User: A lone cysteine sits on the helical face of this molybdate transport system regulatory protein from Hydrogenoanaerobacterium. What helps an antibody Fv bind there?

Target: MVVIANLSYSLRIRLKKGEPFFGPGVMQLLQHVADTGSLQTAAAQIKMSYSKAWKIIKEAEKGLGFPLMTRRVGGVGGGSSELTEQGKDFMQRYSCFEREVYKTADDLFNKHFGDVLR

Starting Fv: VH: QVQLVQSGAEVKKPGASVKVSCKASGYTFTSFGMNWVRQAPGQGLEWIGVIYPVVGTTWLDQKFKDRVTITVDKSTSTAYMELSSLRSEDTAVYYCARFAIYRYAMDYWGQGTLVTVSS VL: EIVLTQSPATLSLSPGERATLSCRASESVILYGITRLNWFQQKPGQPPKLLIHAASKLASGVPSRFSGSGSGTDFTLTISSLEPEDFAVYFCQQSDIDSFTFGGGTKVEIK

Computed backbone of the complex, before any changes:
Amino acid sequence: MVVIANLSYSLRIRLKKGEPFFGPGVMQLLQHVADTGSLQTAAAQIKMSYSKAWKIIKEAEKGLGFPLMTRRVGGVGGGSSELTEQGKDFMQRYSCFEREVYKTADDLFNKHFGDVLR
Amino acid sequence: QVQLVQSGAEVKKPGASVKVSCKASGYTFTSFGMNWVRQAPGQGLEWIGVIYPVVGTTWLDQKFKDRVTITVDKSTSTAYMELSSLRSEDTAVYYCARFAIYRYAMDYWGQGTLVTVSS
Amino acid sequence: EIVLTQSPATLSLSPGERATLSCRASESVILYGITRLNWFQQKPGQPPKLLIHAASKLASGVPSRFSGSGSGTDFTLTISSLEPEDFAVYFCQQSDIDSFTFGGGTKVEIK
Repeated sequence: MVVIANLSYSLRIRLKKGEPFFGPGVMQLLQHVADTGSLQTAAAQIKMSYSKAWKIIKEAEKGLGFPLMTRRVGGVGGGSSELTEQGKDFMQRYSCFEREVYKTADDLFNKHFGDVLR
Repeated sequence: QVQLVQSGAEVKKPGASVKVSCKASGYTFTSFGMNWVRQAPGQGLEWIGVIYPVVGTTWLDQKFKDRVTITVDKSTSTAYMELSSLRSEDTAVYYCARFAIYRYAMDYWGQGTLVTVSS
Repeated sequence: EIVLTQSPATLSLSPGERATLSCRASESVILYGITRLNWFQQKPGQPPKLLIHAASKLASGVPSRFSGSGSGTDFTLTISSLEPEDFAVYFCQQSDIDSFTFGGGTKVEIK
């Protein structure tokens, strides 16, 4: 009779076309872009270089075939970034999918490990 | 300009059903969730449920699971909430509220629909 | 289910005073590095109005006298100098994808 304290699991759900191109990292960046209006600031908030953040977004857009954000090149107050309507739509689809997967995984985790949990 | 315009006030008898509409304009309807929230007179806010119109995924608070149906008509950009088996305790103002998943916020609300349940 | 507990239930203050409203969550409300805690203002006969999202971000058109702070489970809404239009009920609110929770509210009323 073995009890394991604080046992849990984690998942990283990534969409792919051969290679992964959209997952938790893209979601995190897009949410911070929505918060800040700037990819550079969003990257800084999650301790990521701007060049890496840019590459992540561009790889995701390439996989999707549509833009996730638009860029306004500097003017009064500097440049800005906004999420596209297609990006917002896709974030909604991903979030619902991810939540349903986690709900199913929770049930399976309890099924297979419930007798060893604390 | 984002607007959520709800159907008018309703007076119902116990045991009846009510269907409240919420017509959205000024944004891409399928890109946002739609919540339903109610407020009984002098009371706080109570979440009823959410629908995500892109695929029609719906989640309801457990309290309402057996009595509430939430739907959308994408062609008219309209959300609906139907509450059945009405009781006097269901007397409240019912609100729709747009949910921006990319910031986790209910950023725009309808004007509210008063539903009065009286014998 | 995440429970939000607001205190105090009522704040009786005068115009010009500082208001401090508390909200405590039963568990962390962080997802993707975003704090999913919002603040709403509600005046009599009106729908709630979003004041703050992500614990500290002012919604569009909200005066700078409003500020939000906190992380994890303990959150604060501050009104630095009360104006007559600020006497209202304030709700904290937590959003998940499939579950949404409101605090019980804090009524800010004129002394």

Expert: That cysteine, C96, shares a helix with M91, Q92, S95 and R99, while a second helix supplies Q31, A34 and D35. All structures and binding outcomes here are computed predictions, with no assay behind them. Antibody residues are labelled VH or VL and numbered sequentially along each chain; unlabelled residues are the target's.

User: Tighter or looser binding after VH Y102P with VL I34R/I97R?

Expert: VH Y102 rests against A34, L83, K88 and M91, VL I34 against Q31, H32 and D35, and VL I97 against S95, C96 and R99. The prediction is much looser. VL R34 pairs with D35, but the proline misses K88, and VL D96 and VL D98 lose their salt bridges to R99. Those losses may outweigh the gain.

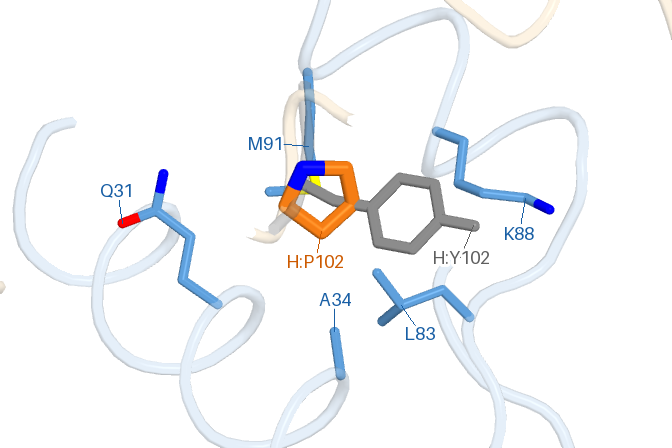
VH Y102P near A34, L83, K88 and M91, with the old side chain gray, the new one orange and the target blue. Only one of the repeated predictions is pictured each time, with dashes for its possible hydrogen bonds; the text follows the consensus of the predictions, so the two can differ.

User: Should VH G33L/I101V go into the affinity-maturation round?

Expert: VH G33 only grazes Q92, and VH I101 touches Q92 and S95. Yes; the pair is predicted to boost binding and is carried forward. The leucine meets Q92 and C96 and hydrogen-bonds to Q92 through the backbone, while the valine keeps Q92. Filling the space beside glycine probably helps, though neither change is tried alone.

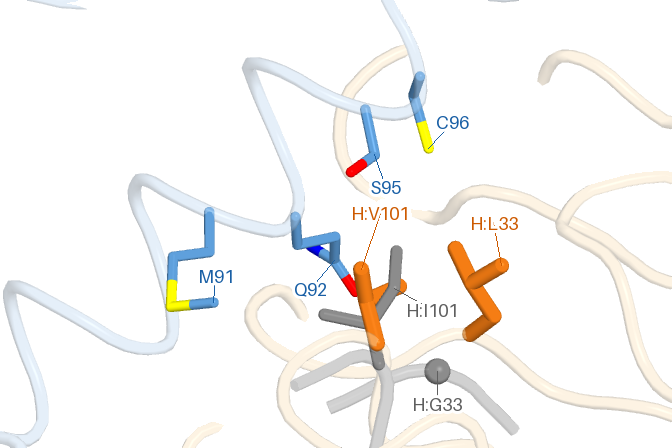
VH G33L/I101V beside Q92, S95 and C96.

User: How does VL I34R/T35S look for binding?

Expert: VL I34 now touches Q31 and H32; VL T35 has no steady partner. Unremarkable, with predicted binding about unchanged, so neither is adopted. The arginine adds a salt bridge to D35, perhaps offset by VH T57 losing E100.

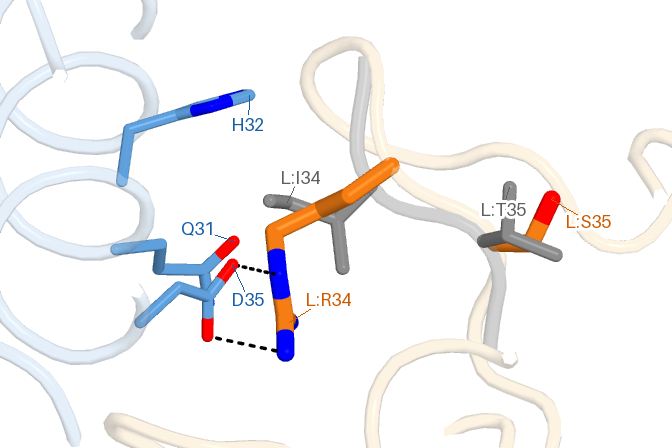
VL I34R/T35S near Q31, H32 and D35.

User: Would you keep VH Y102L/Y104D with VL I34S, or drop it?

Expert: VH Y102 covers its patch around M91, VH Y104 touches Q31, and VL I34 touches Q31 and H32. Drop it; predicted binding suffers badly. No reliable pose emerges, so contacts cannot explain why.

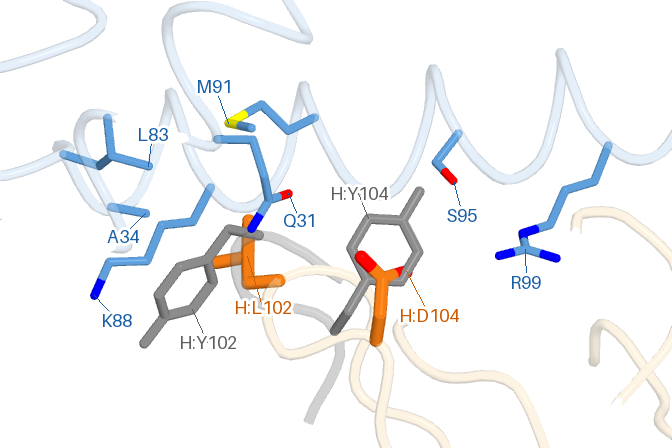
VH Y102L/Y104D with Q31, A34, L83 and M91.

User: Tighter or looser after VL I34R/R36Q/K57V?

Expert: VL I34 lies against Q31 and H32, VL R36 has no lasting contact, and VL K57 touches D35. Tighter, as modelled, making this the best design so far. The new arginine pairs with D35, the valine packs against D35, and the glutamine hydrogen-bonds to Q31. VH V101 also gains Q31, M91 and S95. Since VL I34R brought no gain alongside VL T35S, the other changes probably contribute.

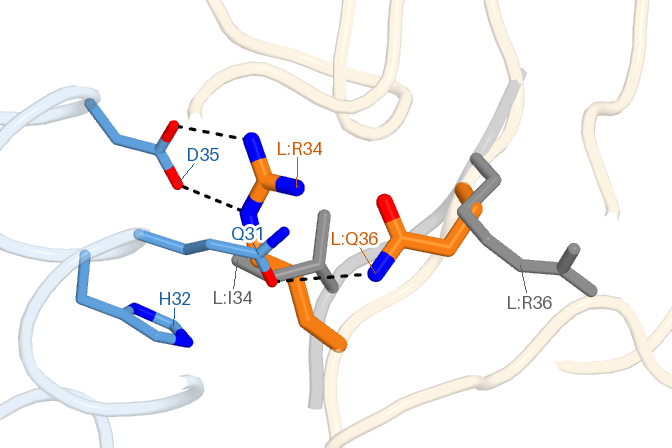
VL I34R/R36Q near Q31, H32 and D35.

User: Should VH S31N/F32I/Y102G go forward?

Expert: VH S31 hydrogen-bonds to D89, VH F32 makes a backbone bond to Q92, and VH Y102 spans A34, L83, K88 and M91. No; predicted binding falls sharply. The asparagine keeps D89, but the glycine leaves the patch nearly bare and backbone bonds to Q92 disappear. Both losses probably matter.

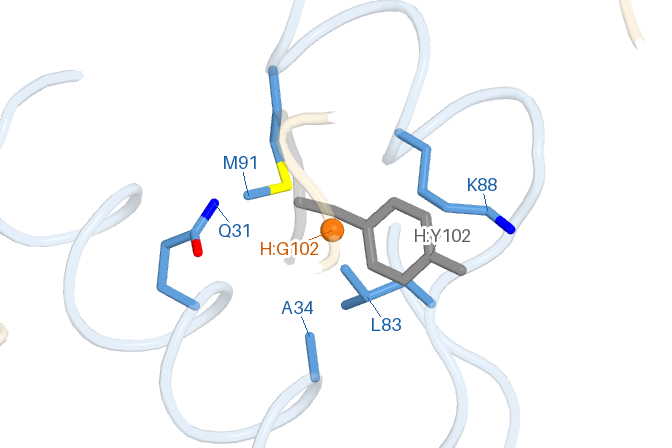
VH Y102G beside A34, L83, K88 and M91.

User: How does VH Y52E/T57I/Y102P look?

Expert: VH Y52 lies on Q92 and C96, VH T57 brushes E100, and VH Y102 fills its patch. Very poor; computed binding deteriorates steeply. The isoleucine packs against E100, but the glutamate loses Q92 and the proline loses A34 and L83. Removing both aromatic rings likely uncovers too much surface.

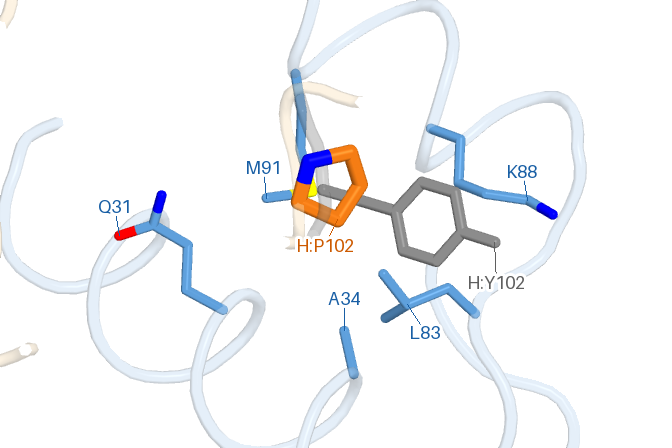
VH Y102P against A34, L83, K88 and M91.

User: Keep or drop VH L33P with VL Y32P/D96R?

Expert: VH L33 holds Q92 and C96, and VL D96 pairs with R99. VL Y32 touches P24, M27, Q28 and Y94 and hydrogen-bonds to S95 and E98. Drop it; modelled binding is far weaker. VH P33 loses C96 and the backbone bond to Q92, VL P32 reaches only R12 and P24, and VL R96 pairs with D106 instead. The pose shifts, plausibly because several anchors go at once.

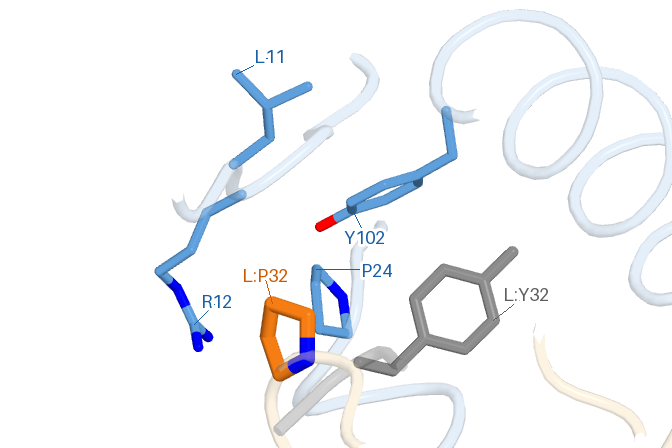
VL Y32P near R12 and P24, with the old binder laid onto the new pose.

User: Tighter or looser after VH L33W/Y52D?

Expert: Both original residues pack against Q92 and C96. Looser, by prediction. The tryptophan reaches S95 and R99 too, but lacks the leucine's backbone bond, while the aspartate hydrogen-bonds to Q92. Wider contact may not repay the lost bond and tyrosine ring.

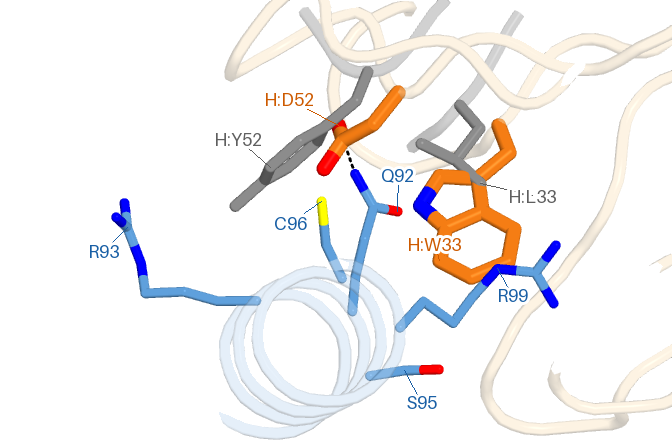
VH L33W/Y52D beside Q92, S95, C96 and R99.

User: Should VH V101F/Y102S with VL V57K enter maturation?

Expert: VH V101 contacts Q31, M91, Q92 and S95, VH Y102 covers the neighbouring patch, and VL V57 touches D35. No; the combination is predicted to undermine binding severely. The phenylalanine adds C96 as VH L33 loses it, the serine retains only M91, and the lysine skims D35. The emptied patch is a likely cause.

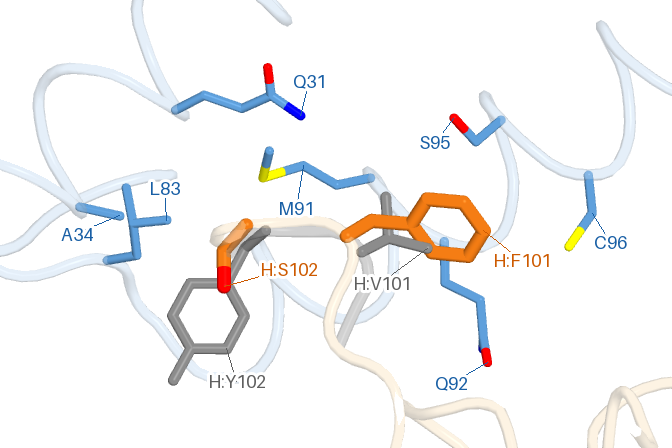
VH V101F/Y102S with A34, L83, M91 and C96.

User: How does VH Y52E/V101R/Y102Q look?

Expert: Together the original residues cover the stretch from A34 and L83 across M91 and Q92 to C96. Very poor; expected binding collapses. There is no trustworthy pose to interpret, though charged and polar replacements may suit this surface badly.

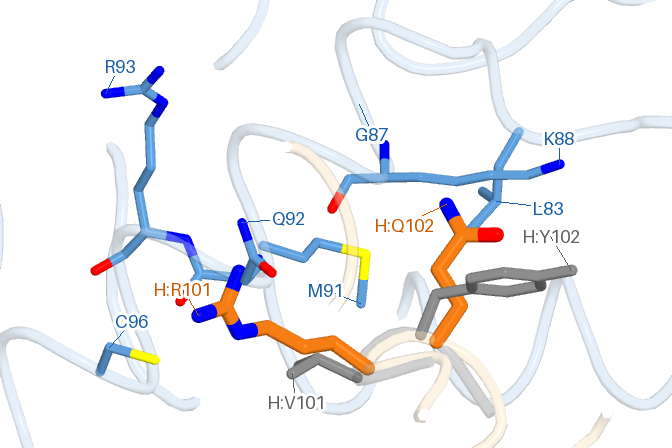
VH V101R/Y102Q laid onto the earlier design's pose, near L83, K88, M91 and Q92.

User: Would you keep VL Y32W/I97Q?

Expert: VL Y32 bridges the two helices, bonding to S95 and E98, and VL I97 touches S95, C96 and R99. Either way; predicted binding hardly shifts, so the best design so far stands. The tryptophan keeps broad packing and the E98 bond, while the glutamine gives up S95 and C96 but gains a backbone bond to R99. The exchanges seem to balance.

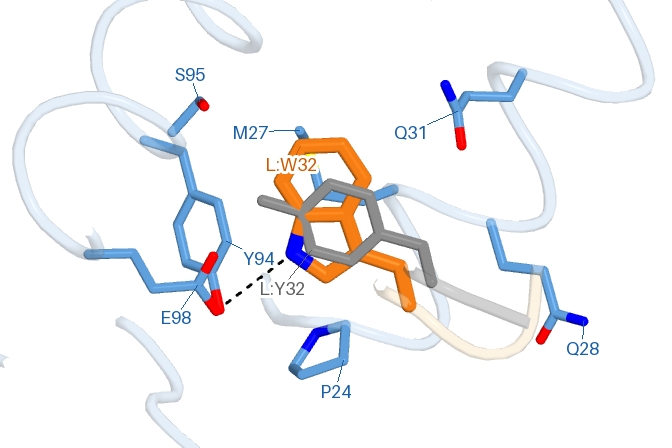
VL Y32W among P24, M27, Y94, S95 and E98.

User: Tighter or looser after VH V54N/Y102R with VL Y32W?

Expert: VH V54 leans on R93, VH Y102 on its patch including K88, and VL Y32 on both helices. Looser, as computed. The tryptophan again packs broadly, but the asparagine almost loses R93 and backbone bonds to Q92 vanish. The arginine covers the patch yet brings positive charge near K88, which may repel it.

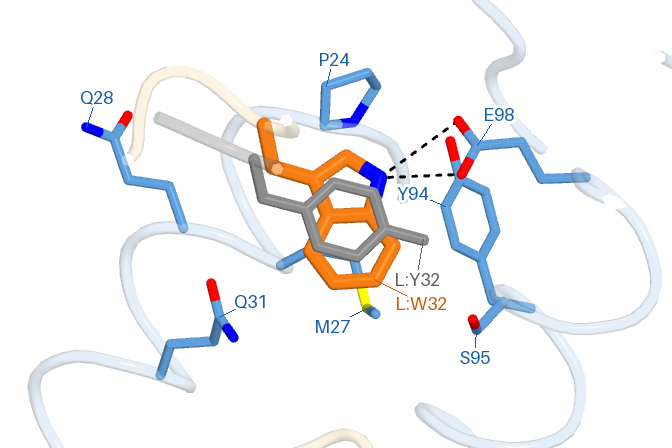
VL Y32W with P24, M27, Q28, Y94 and E98.

User: Should VH Y102G with VL H53N/A54I go forward?

Expert: VH Y102 reaches from A34 to M91, while both VL residues merely skirt D35. No; predicted binding drops drastically. Without a credible pose the cause is uncertain, but the tyrosine has the most contact to lose.

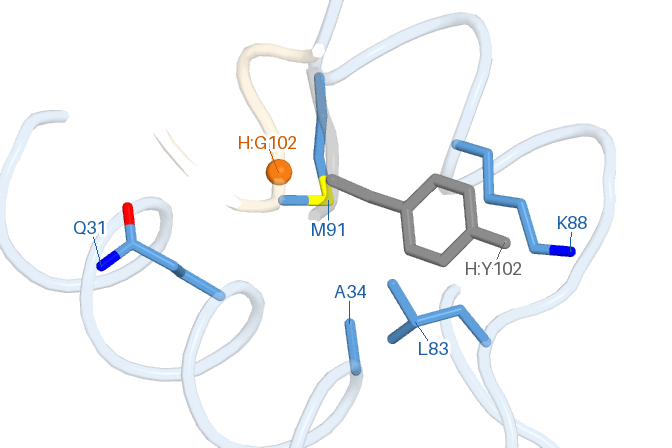
VH Y102G near A34, L83, K88 and M91.

User: How does VH L33D/Y102F look?

Expert: VH L33 sits on Q92 and C96, and VH Y102 on A34, L83, K88 and M91. Poor; modelled binding deteriorates. The phenylalanine keeps those partners. The aspartate bonds to Q92 and pairs with R99, but loses C96, and nearby backbone bonds to Q92 break. Nonpolar packing may serve better beside the cysteine.

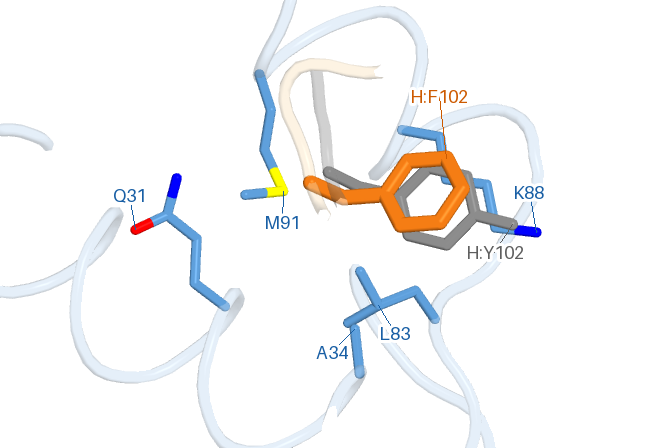
VH Y102F beside A34, L83, K88 and M91.

User: Keep or drop VH Y102F with VL Y32I?

Expert: VH Y102 fills its patch, and VL Y32 stretches from P24 to E98. Drop it; predicted binding suffers. The phenylalanine again preserves the packing, whereas the isoleucine touches only E98 and cannot offer a side-chain hydrogen bond. That seems the likelier cause, though the missing VH hydroxyl could contribute.

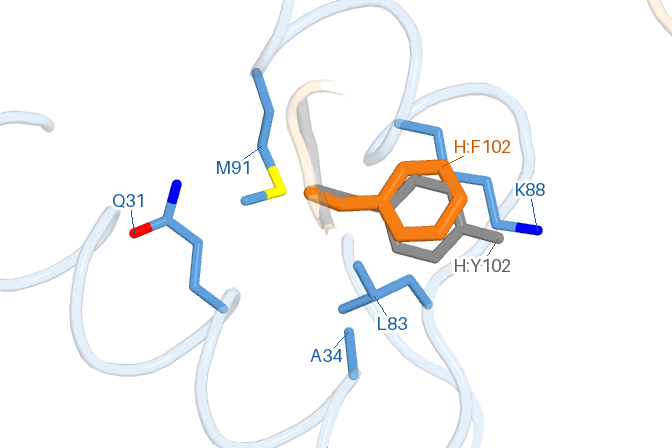
VH Y102F against A34, L83, K88 and M91.

User: Which design is best overall, and what does this target want?

Expert: The best combines VH G33L/I101V with VL I34R/R36Q/K57V. It has a confidently modelled interface and is predicted to bind far better than the start.

Final Fv: VH: QVQLVQSGAEVKKPGASVKVSCKASGYTFTSFLMNWVRQAPGQGLEWIGVIYPVVGTTWLDQKFKDRVTITVDKSTSTAYMELSSLRSEDTAVYYCARFAVYRYAMDYWGQGTLVTVSS VL: EIVLTQSPATLSLSPGERATLSCRASESVILYGRTQLNWFQQKPGQPPKLLIHAASVLASGVPSRFSGSGSGTDFTLTISSLEPEDFAVYFCQQSDIDSFTFGGGTKVEIK

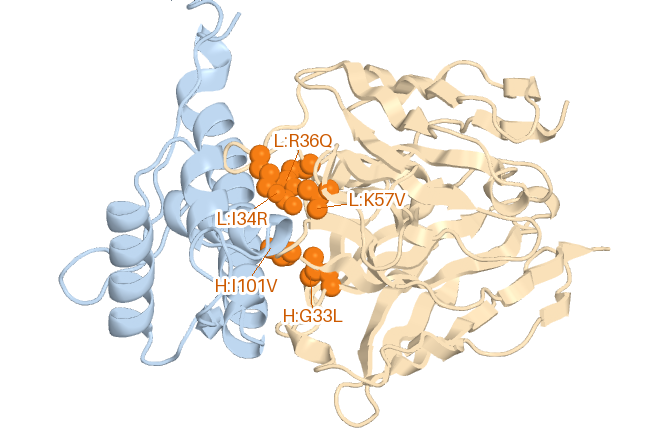
The final complex, with the target pale blue, the binder pale orange and changed side chains as orange spheres.

The predictions favor tyrosine at VH 102, covering A34, L83, K88 and M91. Every variant replacing it fares worse, although each carries other changes too. They also favor a large, hydrogen-bonding aromatic at VL 32, either tyrosine or tryptophan, reaching E98.

Around Q92 and C96, they favor leucine at VH 33, tyrosine at VH 52 and valine at VH 101, with the backbone bonds from VH 30, 32 and 33 to Q92 intact. At the edges, the favored design offers VL R34 and VL V57 to D35, VL Q36 to Q31, and VL D96 and VL D98 to R99.

The predictions argue against small residues or proline in place of the aromatic anchors, acidic side chains beside C96, and positive charge facing K88 or R99.